# Nanobody substitutions against a Sphingomonas DUF6894 protein

The target was a DUF6894 domain-containing protein from Sphingomonas. The site comprised an extended loop near its amino terminus, neighbouring strand residues and one face of a helix.

Target sequence: MPRFYLHVFNDASVLDTEGSELPDLEAAARDAVQGIRELIAEEVVAGRPISRQHRIEIQDEDGAHLRTVFFGDVLRLRD

Starting nanobody: QVQLQESGGGLVQAGGSLRLSCAASGRTFSLGAMAWFRQTPGKEREFVAAISLKSDNTLYADSVKGRLTISRGNAKNTVSLQMNVLKPDDTAVYYCAANDRGERFRYPYWGQGTQVTVSS

Predicted starting complex, target first:
Amino acid sequence: MPRFYLHVFNDASVLDTEGSELPDLEAAARDAVQGIRELIAEEVVAGRPISRQHRIEIQDEDGAHLRTVFFGDVLRLRD
Amino acid sequence: QVQLQESGGGLVQAGGSLRLSCAASGRTFSLGAMAWFRQTPGKEREFVAAISLKSDNTLYADSVKGRLTISRGNAKNTVSLQMNVLKPDDTAVYYCAANDRGERFRYPYWGQGTQVTVSS
Repeated sequence: MPRFYLHVFNDASVLDTEGSELPDLEAAARDAVQGIRELIAEEVVAGRPISRQHRIEIQDEDGAHLRTVFFGDVLRLRD
Repeated sequence: QVQLQESGGGLVQAGGSLRLSCAASGRTFSLGAMAWFRQTPGKEREFVAAISLKSDNTLYADSVKGRLTISRGNAKNTVSLQMNVLKPDDTAVYYCAANDRGERFRYPYWGQGTQVTVSS
């Protein structure tokens, strides 16, 4: 099973040292979306603003960039 | 239980180079990554670079790619930041940070910072 590295780019910017074994890139993207939801929830509870430009970048074991998932694309607002 | 000490800061002319070092001491066997951040007065702290102590994988902010290089130092649990072609915009306090293995969202360990000043 391939290993993906999901690096967080926000104010803390955290390198994923362990990675996760996941079946494919779409599974890695779903994990990234869930991580972002958790991070957004923390910011909302703290009363801090959400940046649309914060993101998780997904890489393979060789460090090749595969996908970016932005906080702004995960956050859903309605009128 | 983990202490981080930065060194190597100072005054340098634009276009010059500096090498920063950070040493971790205390309960260091579980460390996952070490990282550099920087902060100018009146601005929020900015990520610069990180390195995994497990795999030596690195991560860089876009603003510093190609000019700043993070690497393992000579001693265990030591990292360096090689800073080349320095610009006045690189002037900041540079902080070392670290986390434990498996931490995905934060760096709980921080040094006191070292000043880098780049004059034009």

All structures and outcomes here were computed by a predictive model, and none was tested experimentally. Numbering runs sequentially along each chain and follows no antibody scheme. Every substitution was made in the nanobody, on the best design so far, called the incumbent.

## Leucine in place of Phe105

Phe105, in CDR3, rested against the target's Val8 and Leu39. With leucine there, the variant underperformed the starting design in silico. It could not be placed confidently on the target, so any explanation is tentative, but leucine may have been too small to replace a ring lying between strand and helix.

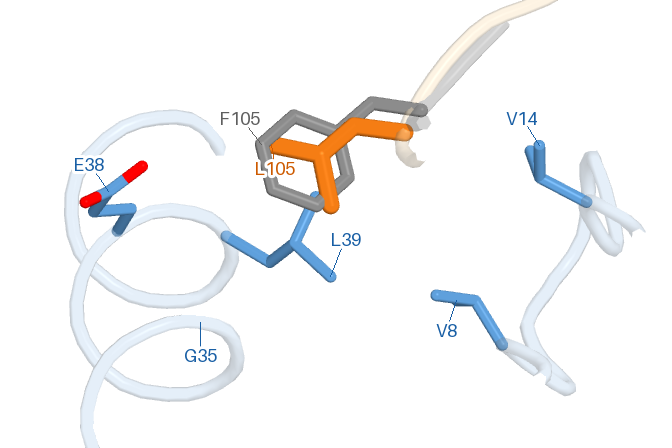
Leucine (orange) in place of Phe105 (gray), with target residues in blue, including Val8, Gly35 and Leu39. These views use one predicted model apiece and draw its polar contacts as dashes; the text counts only contacts that most of the models share.

## Isoleucine in place of Leu31

Leu31, in CDR1, had no consistent partner on the target. Exchanging it for isoleucine left predicted binding about level, and the starting design stayed. Isoleucine found no partner either, which probably explains the indifference.

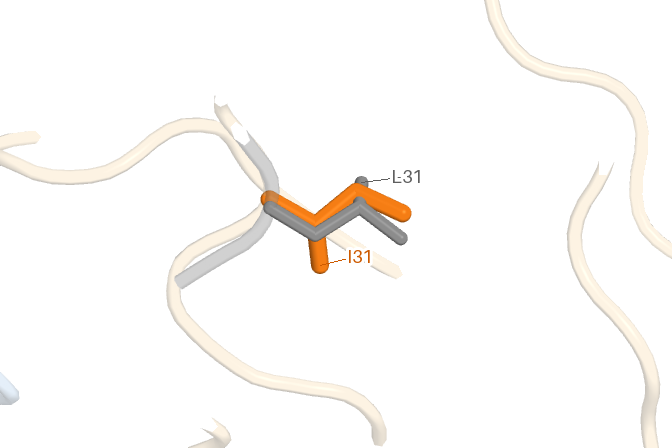
Isoleucine in place of Leu31, with no target residue near enough to draw.

## Leucine in place of Thr58 and valine in place of Phe105

This variant changed both Thr58 in CDR2, which grazed the target's Leu15, and Phe105, which lay on its Val8 and Leu39. The pair scored below the incumbent and yielded no reliable binding geometry. Loss of the ring was a plausible cause, though this variant alone could not separate the substitutions.

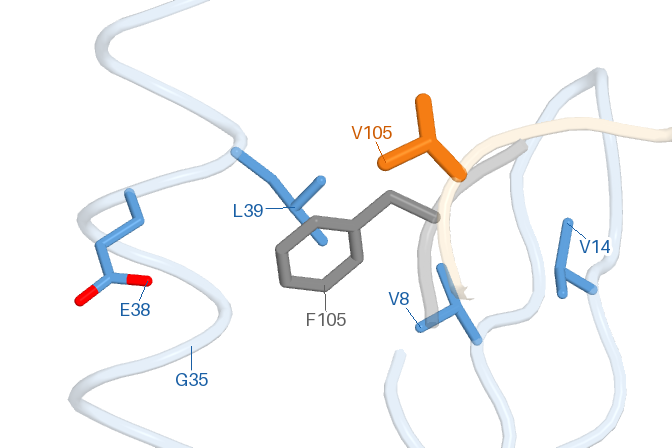
Valine in place of Phe105, with target residues including Val8, Val14 and Leu39.

## Arginine in place of Tyr107

Tyr107, in CDR3, hydrogen-bonded to the target backbone at Ser13 and Leu15 and leaned on the intervening Val14. Arginine here was predicted to diminish binding.

The arginine formed salt bridges with the target's Asp11 and Glu43 and touched its Ala12 and Arg48, the latter a like charge. The nanobody's Phe37 and Asn99 gained loop contacts, but Phe47 left target Ser13, and the salt bridges from Lys54 to target Glu18 and from Arg106 to target Glu42 disappeared. The new interactions apparently did not repay those lost.

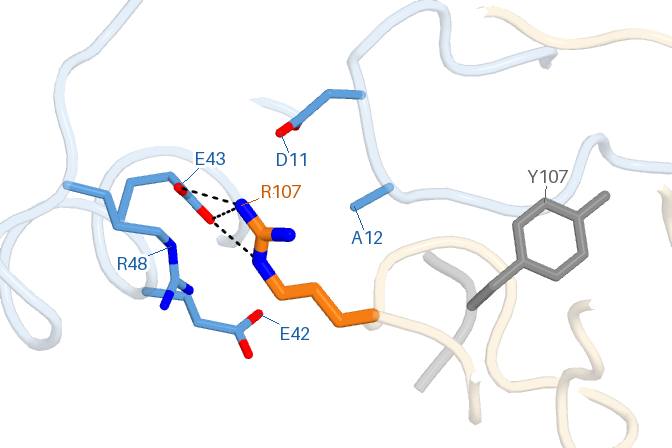
Arginine in place of Tyr107, with the old binder laid onto the new pose near target Asp11, Ala12, Glu43 and Arg48.

## Phenylalanine in place of Tyr107

Phenylalanine removed only the hydroxyl from the tyrosine that engaged the target's Ser13, Val14 and Leu15. This variant was expected to be a much weaker binder than the incumbent. No dependable pose emerged, but so small a chemical difference suggests that the hydroxyl mattered, perhaps by bonding to the loop backbone.

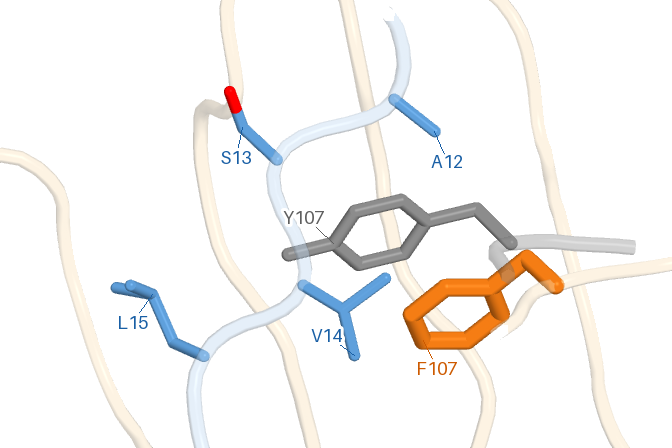
Phenylalanine in place of Tyr107, beside target Ala12, Ser13, Val14 and Leu15.

## Isoleucine in place of Phe105

Isoleucine replaced the ring that met the target's Val8 and Leu39, and the result scored far below the incumbent. Its position on the target was uncertain. Hydrophobicity alone seemed insufficient, since isoleucine is greasy but branches near the backbone and has no broad, flat face.

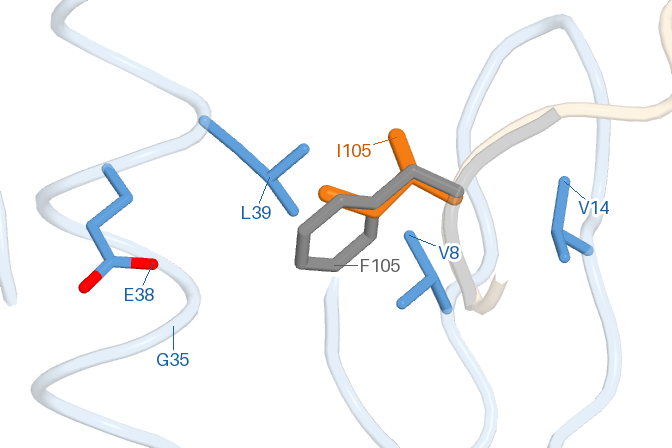
Isoleucine in place of Phe105, with target residues including Val8, Gly35 and Leu39.

## Arginine in place of Glu103

Glu103, in CDR3, only brushed the target's Val14. Reversing its charge with arginine was predicted to diminish binding, and the model settled on no convincing complex. The original marginal contact did not explain the loss.

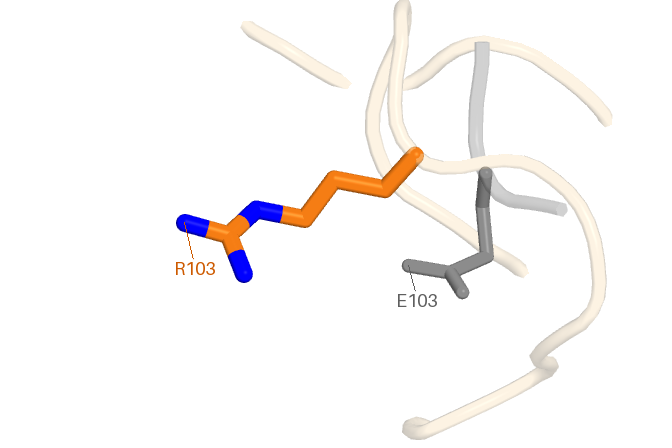
Arginine in place of Glu103, with no target residue within drawing distance.

## Valine in place of Phe105

Valine was now introduced alone at the position facing the target's Val8 and Leu39. It underperformed the incumbent in silico by a wide margin, again without a trustworthy pose. This substitution was therefore damaging without any change at Thr58, presumably because valine was too short to fill the ring's space.

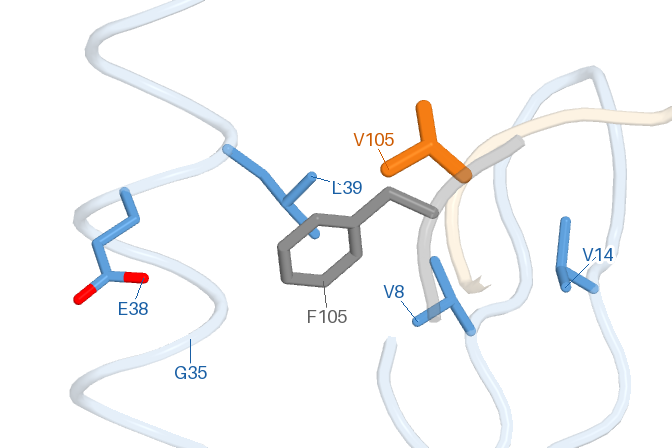
Valine in place of Phe105, near target Val8, Val14, Gly35, Glu38 and Leu39.

## Asparagine in place of Tyr107

Asparagine put a short polar amide where tyrosine had contacted the target loop from Ser13 to Leu15. Predicted binding fell sharply, and the variant could not be positioned with confidence. An amide can make hydrogen bonds, but it probably lacked both tyrosine's reach and its packing surface.

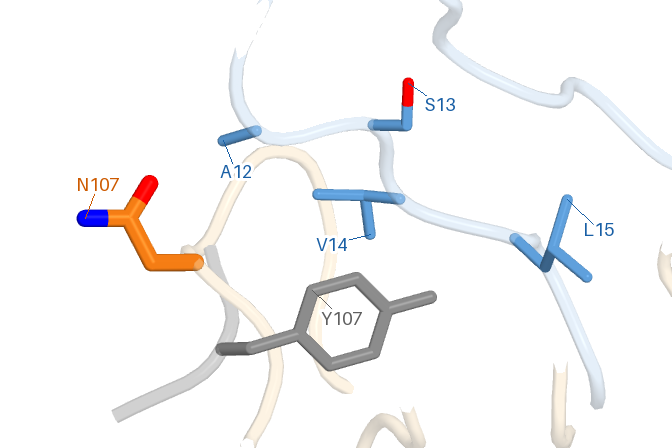
Asparagine in place of Tyr107, beside target Ala12 through Leu15.

## Asparagine in place of Ser52

Ser52, in CDR2, sat against the target's Thr17. The asparagine variant scored below the incumbent. It kept that contact and added a hydrogen bond to the same residue's backbone, while the nanobody's Lys54 lost its salt bridge to target Glu18. The added bond may have been worth less than the lost charge pair.

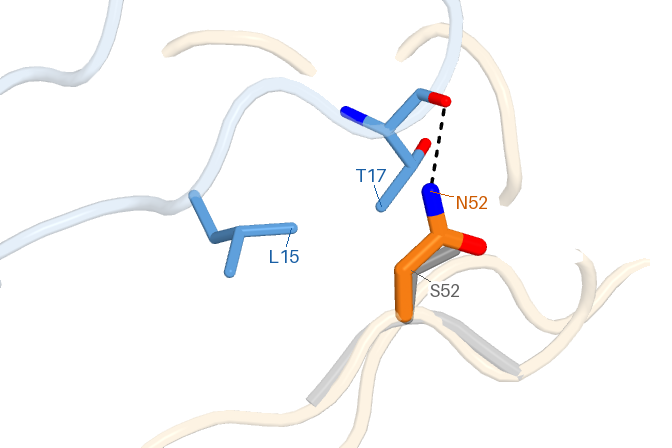
Asparagine in place of Ser52, with target Leu15 and Thr17.

## Isoleucine in place of Asn57

Asn57, in CDR2, made glancing contact with the target's Leu15. Isoleucine made no appreciable difference in silico and was not kept. It too only skimmed that leucine, so its extra hydrophobic surface probably went unused.

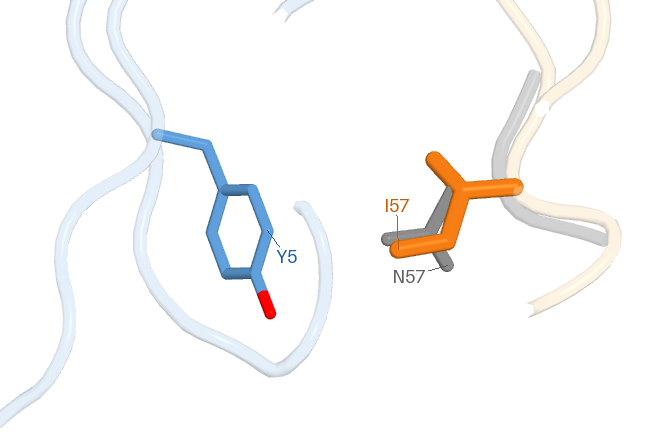
Isoleucine in place of Asn57, with target Tyr5.

## Methionine in place of Leu59 and phenylalanine in place of Tyr107

Leu59, in CDR2, covered the target's His7, Phe9 and Leu15, while Tyr107 held the loop backbone. Replacing both gave what was expected to be a far weaker binder, with no credible pose. Phenylalanine at 107 had already caused a large loss alone, so methionine evidently failed to rescue it, and its own effect remained unknown.

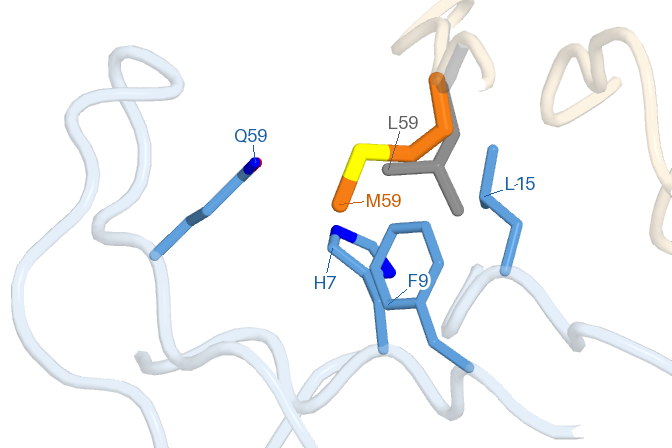
Methionine in place of Leu59, with the variant laid onto the earlier pose near target His7, Phe9, Leu15 and Gln59.

## Tyrosine in place of Phe105

Tyrosine added a hydroxyl to the ring lying on the target's Val8 and Leu39. This variant outperformed the starting design in silico and became the incumbent. Tyr105 retained both contacts, consistent with a preference for an aromatic ring, although no new interaction accounted for the gain.

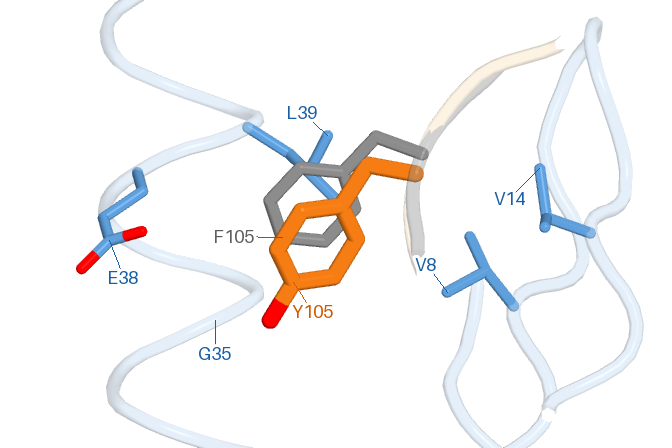
Tyrosine in place of Phe105, with target residues including Val8, Glu38 and Leu39.

## Isoleucine in place of Arg101

In the Tyr105 incumbent, Arg101 of CDR3 lay against the target's Glu18. Isoleucine there was predicted to diminish binding. It still touched the glutamate, and Tyr107 gained contact with target Ala12, but the salt bridge from Lys54 to target Glu18 was lost. Swapping a positive neighbour for a hydrocarbon may have made the surroundings less hospitable to that carboxylate.

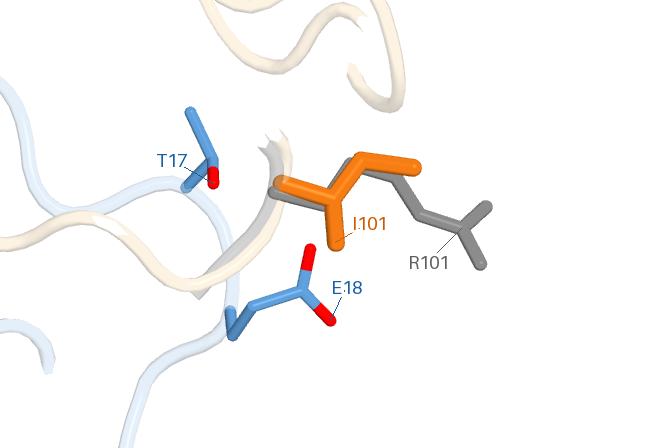
Isoleucine in place of Arg101, beside target Thr17 and Glu18.

## Isoleucine in place of Asn99

Asn99, in CDR3, scarcely reached the target's Val14. With isoleucine, the design scored far below the incumbent. The new side chain did pack against that valine, and Phe47 picked up target Phe9, while Ser52 lost target Thr17. These modest changes hardly explained so large a drop; possibly the asparagine helped to shape CDR3.

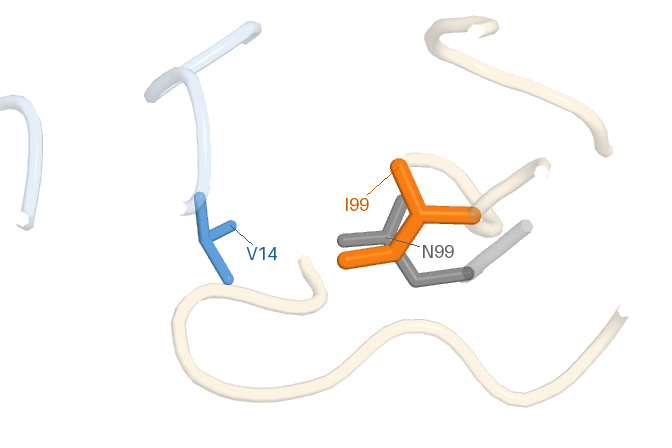
Isoleucine in place of Asn99, beside target Val14.

## Serine in place of Gly32 and glutamine in place of Ala33

These small CDR1 residues each made only faint contact with the target's Thr17. Together, the substitutions were predicted to boost binding, and both joined Tyr105 in a new incumbent.

The pose shifted. Gln33 hydrogen-bonded to the target backbone at Leu15 and Thr17, and also bonded to and packed against the threonine itself, whereas Ser32 had no persistent contact. Phe47 moved from target Ser13 to Leu15, which the nanobody's Ala50 released, and Ser52 left target Thr17 to pack and hydrogen-bond with Glu18. Glutamine's long amide suits exposed backbone and seems the likelier contributor, but neither substitution was tested alone.

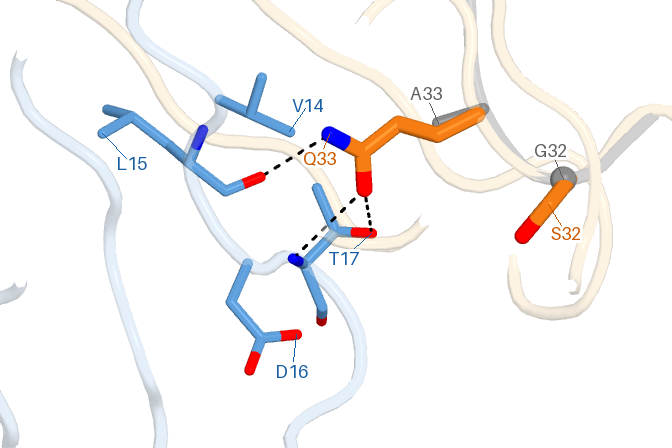
Serine and glutamine in place of Gly32 and Ala33, with the old binder laid onto the new pose near target Val14 through Thr17.

## Aspartate in place of Arg104

In this incumbent, Arg104 of CDR3 formed a salt bridge with the target's Asp16 and a hydrogen bond with its Ser20. The aspartate variant underperformed badly in silico and had no well-defined pose. A short acidic side chain would probably forfeit those interactions and be repelled by the target's Asp16 and Asp31.

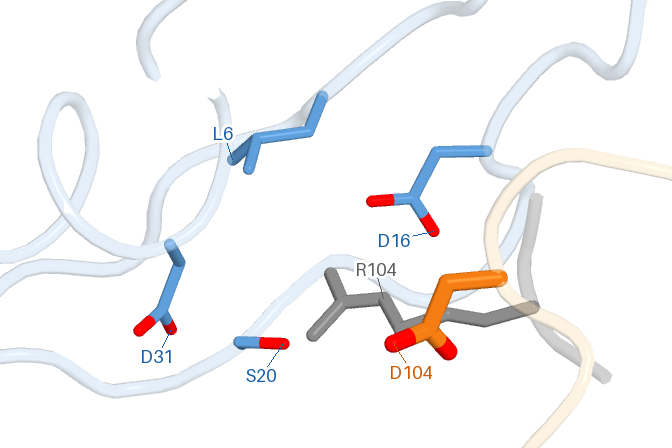
Aspartate in place of Arg104, with the variant laid onto the earlier pose near target Leu6, Asp16, Ser20 and Asp31.

## Phenylalanine in place of Tyr105

Tyr105 now nestled among the target's Leu6, Val8, Gly35, Leu39 and Ile56. Restoring phenylalanine gave a variant that scored above the incumbent and replaced it. The ring kept those contacts except Leu39, and Lys54 gained packing against target Glu18.

The earlier preference had thus reversed. Perhaps the shifted pose put the ring in more hydrophobic surroundings, where a hydroxyl was costly to bury.

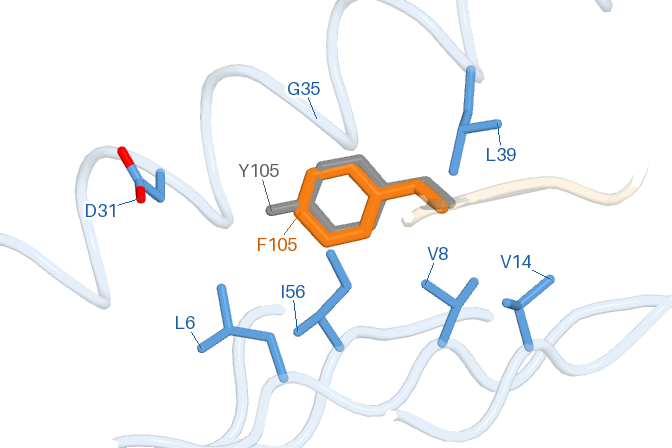
Phenylalanine in place of Tyr105, with target residues including Leu6, Val8, Gly35, Leu39 and Ile56.

## Glycine in place of both Ser32 and Gln33

Ser32 had no regular target partner, while Gln33 bonded to the target's Leu15 and Thr17. With glycine at both positions, the nanobody was expected to be a much weaker binder, and the incumbent stood.

Neither glycine made a stable contact, and target Glu18 lost its packing with the nanobody's Ser52 and Lys54 and its hydrogen bond from the Ser55 backbone. Removing the glutamine probably loosened this whole stretch, although added flexibility from adjacent glycines could also have contributed.

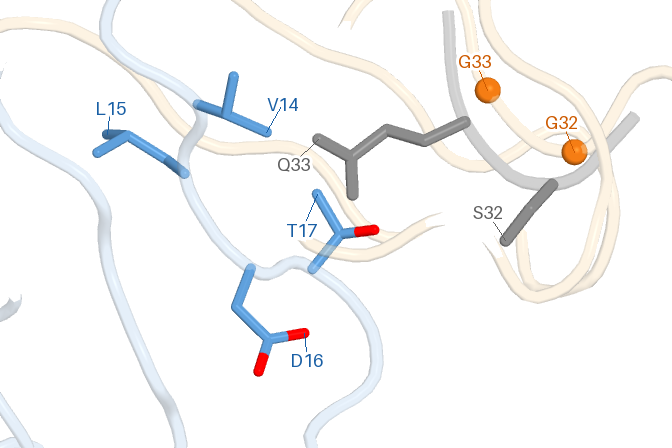
Glycines in place of Ser32 and Gln33, beside target Val14 through Thr17.

## The resulting design and what the target favors

The best design carried serine in place of Gly32 and glutamine in place of Ala33, with position 105 back at phenylalanine. It scored far above the starting nanobody, and its interface was predicted with confidence.

Final nanobody: QVQLQESGGGLVQAGGSLRLSCAASGRTFSLSQMAWFRQTPGKEREFVAAISLKSDNTLYADSVKGRLTISRGNAKNTVSLQMNVLKPDDTAVYYCAANDRGERFRYPYWGQGTQVTVSS

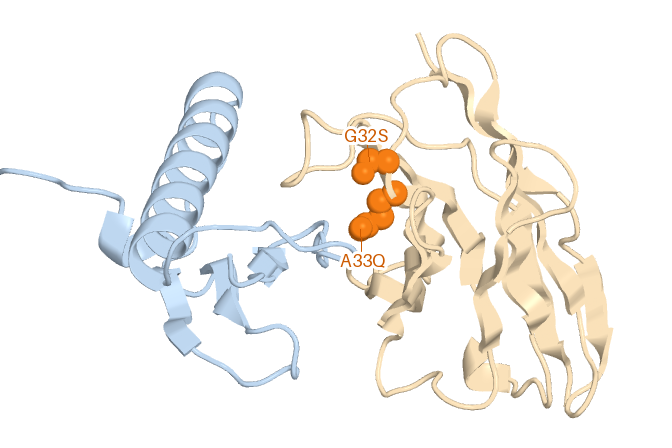
The whole final complex, with the target pale blue, the binder pale orange and side chains that differ from the start as orange spheres.

The predictions favor a binder that follows the target loop with well-placed polar groups. Gln33, accompanied by Ser32, reached the backbone of target Leu15 and Thr17. In CDR2, Asn57 also engaged target Thr17, while Ser52, Lys54 and Ser55 gathered around target Glu18. The nanobody's Phe37, Phe47 and Leu59 supplied nonpolar packing along the same loop. Tyrosine was preferred to every replacement tried at 107, although those comparisons preceded the pose shift, and its final contact was packing against target Val14.

Between strand and helix, the predictions favor an aromatic ring at binder position 105, with phenylalanine preferred in the final pose. Positive side chains on either side suited the acidic helix, with Arg104 pairing with target Asp31 and Arg106 with target Glu42.

They disfavor aliphatic residues at binder position 105, an acid at 104, isoleucine at 99 or 101, arginine at 103, asparagine at 52, and paired glycines at 32 and 33. A new contact was often not enough when existing ones were lost, and a side chain preference was worth retesting once the pose had moved.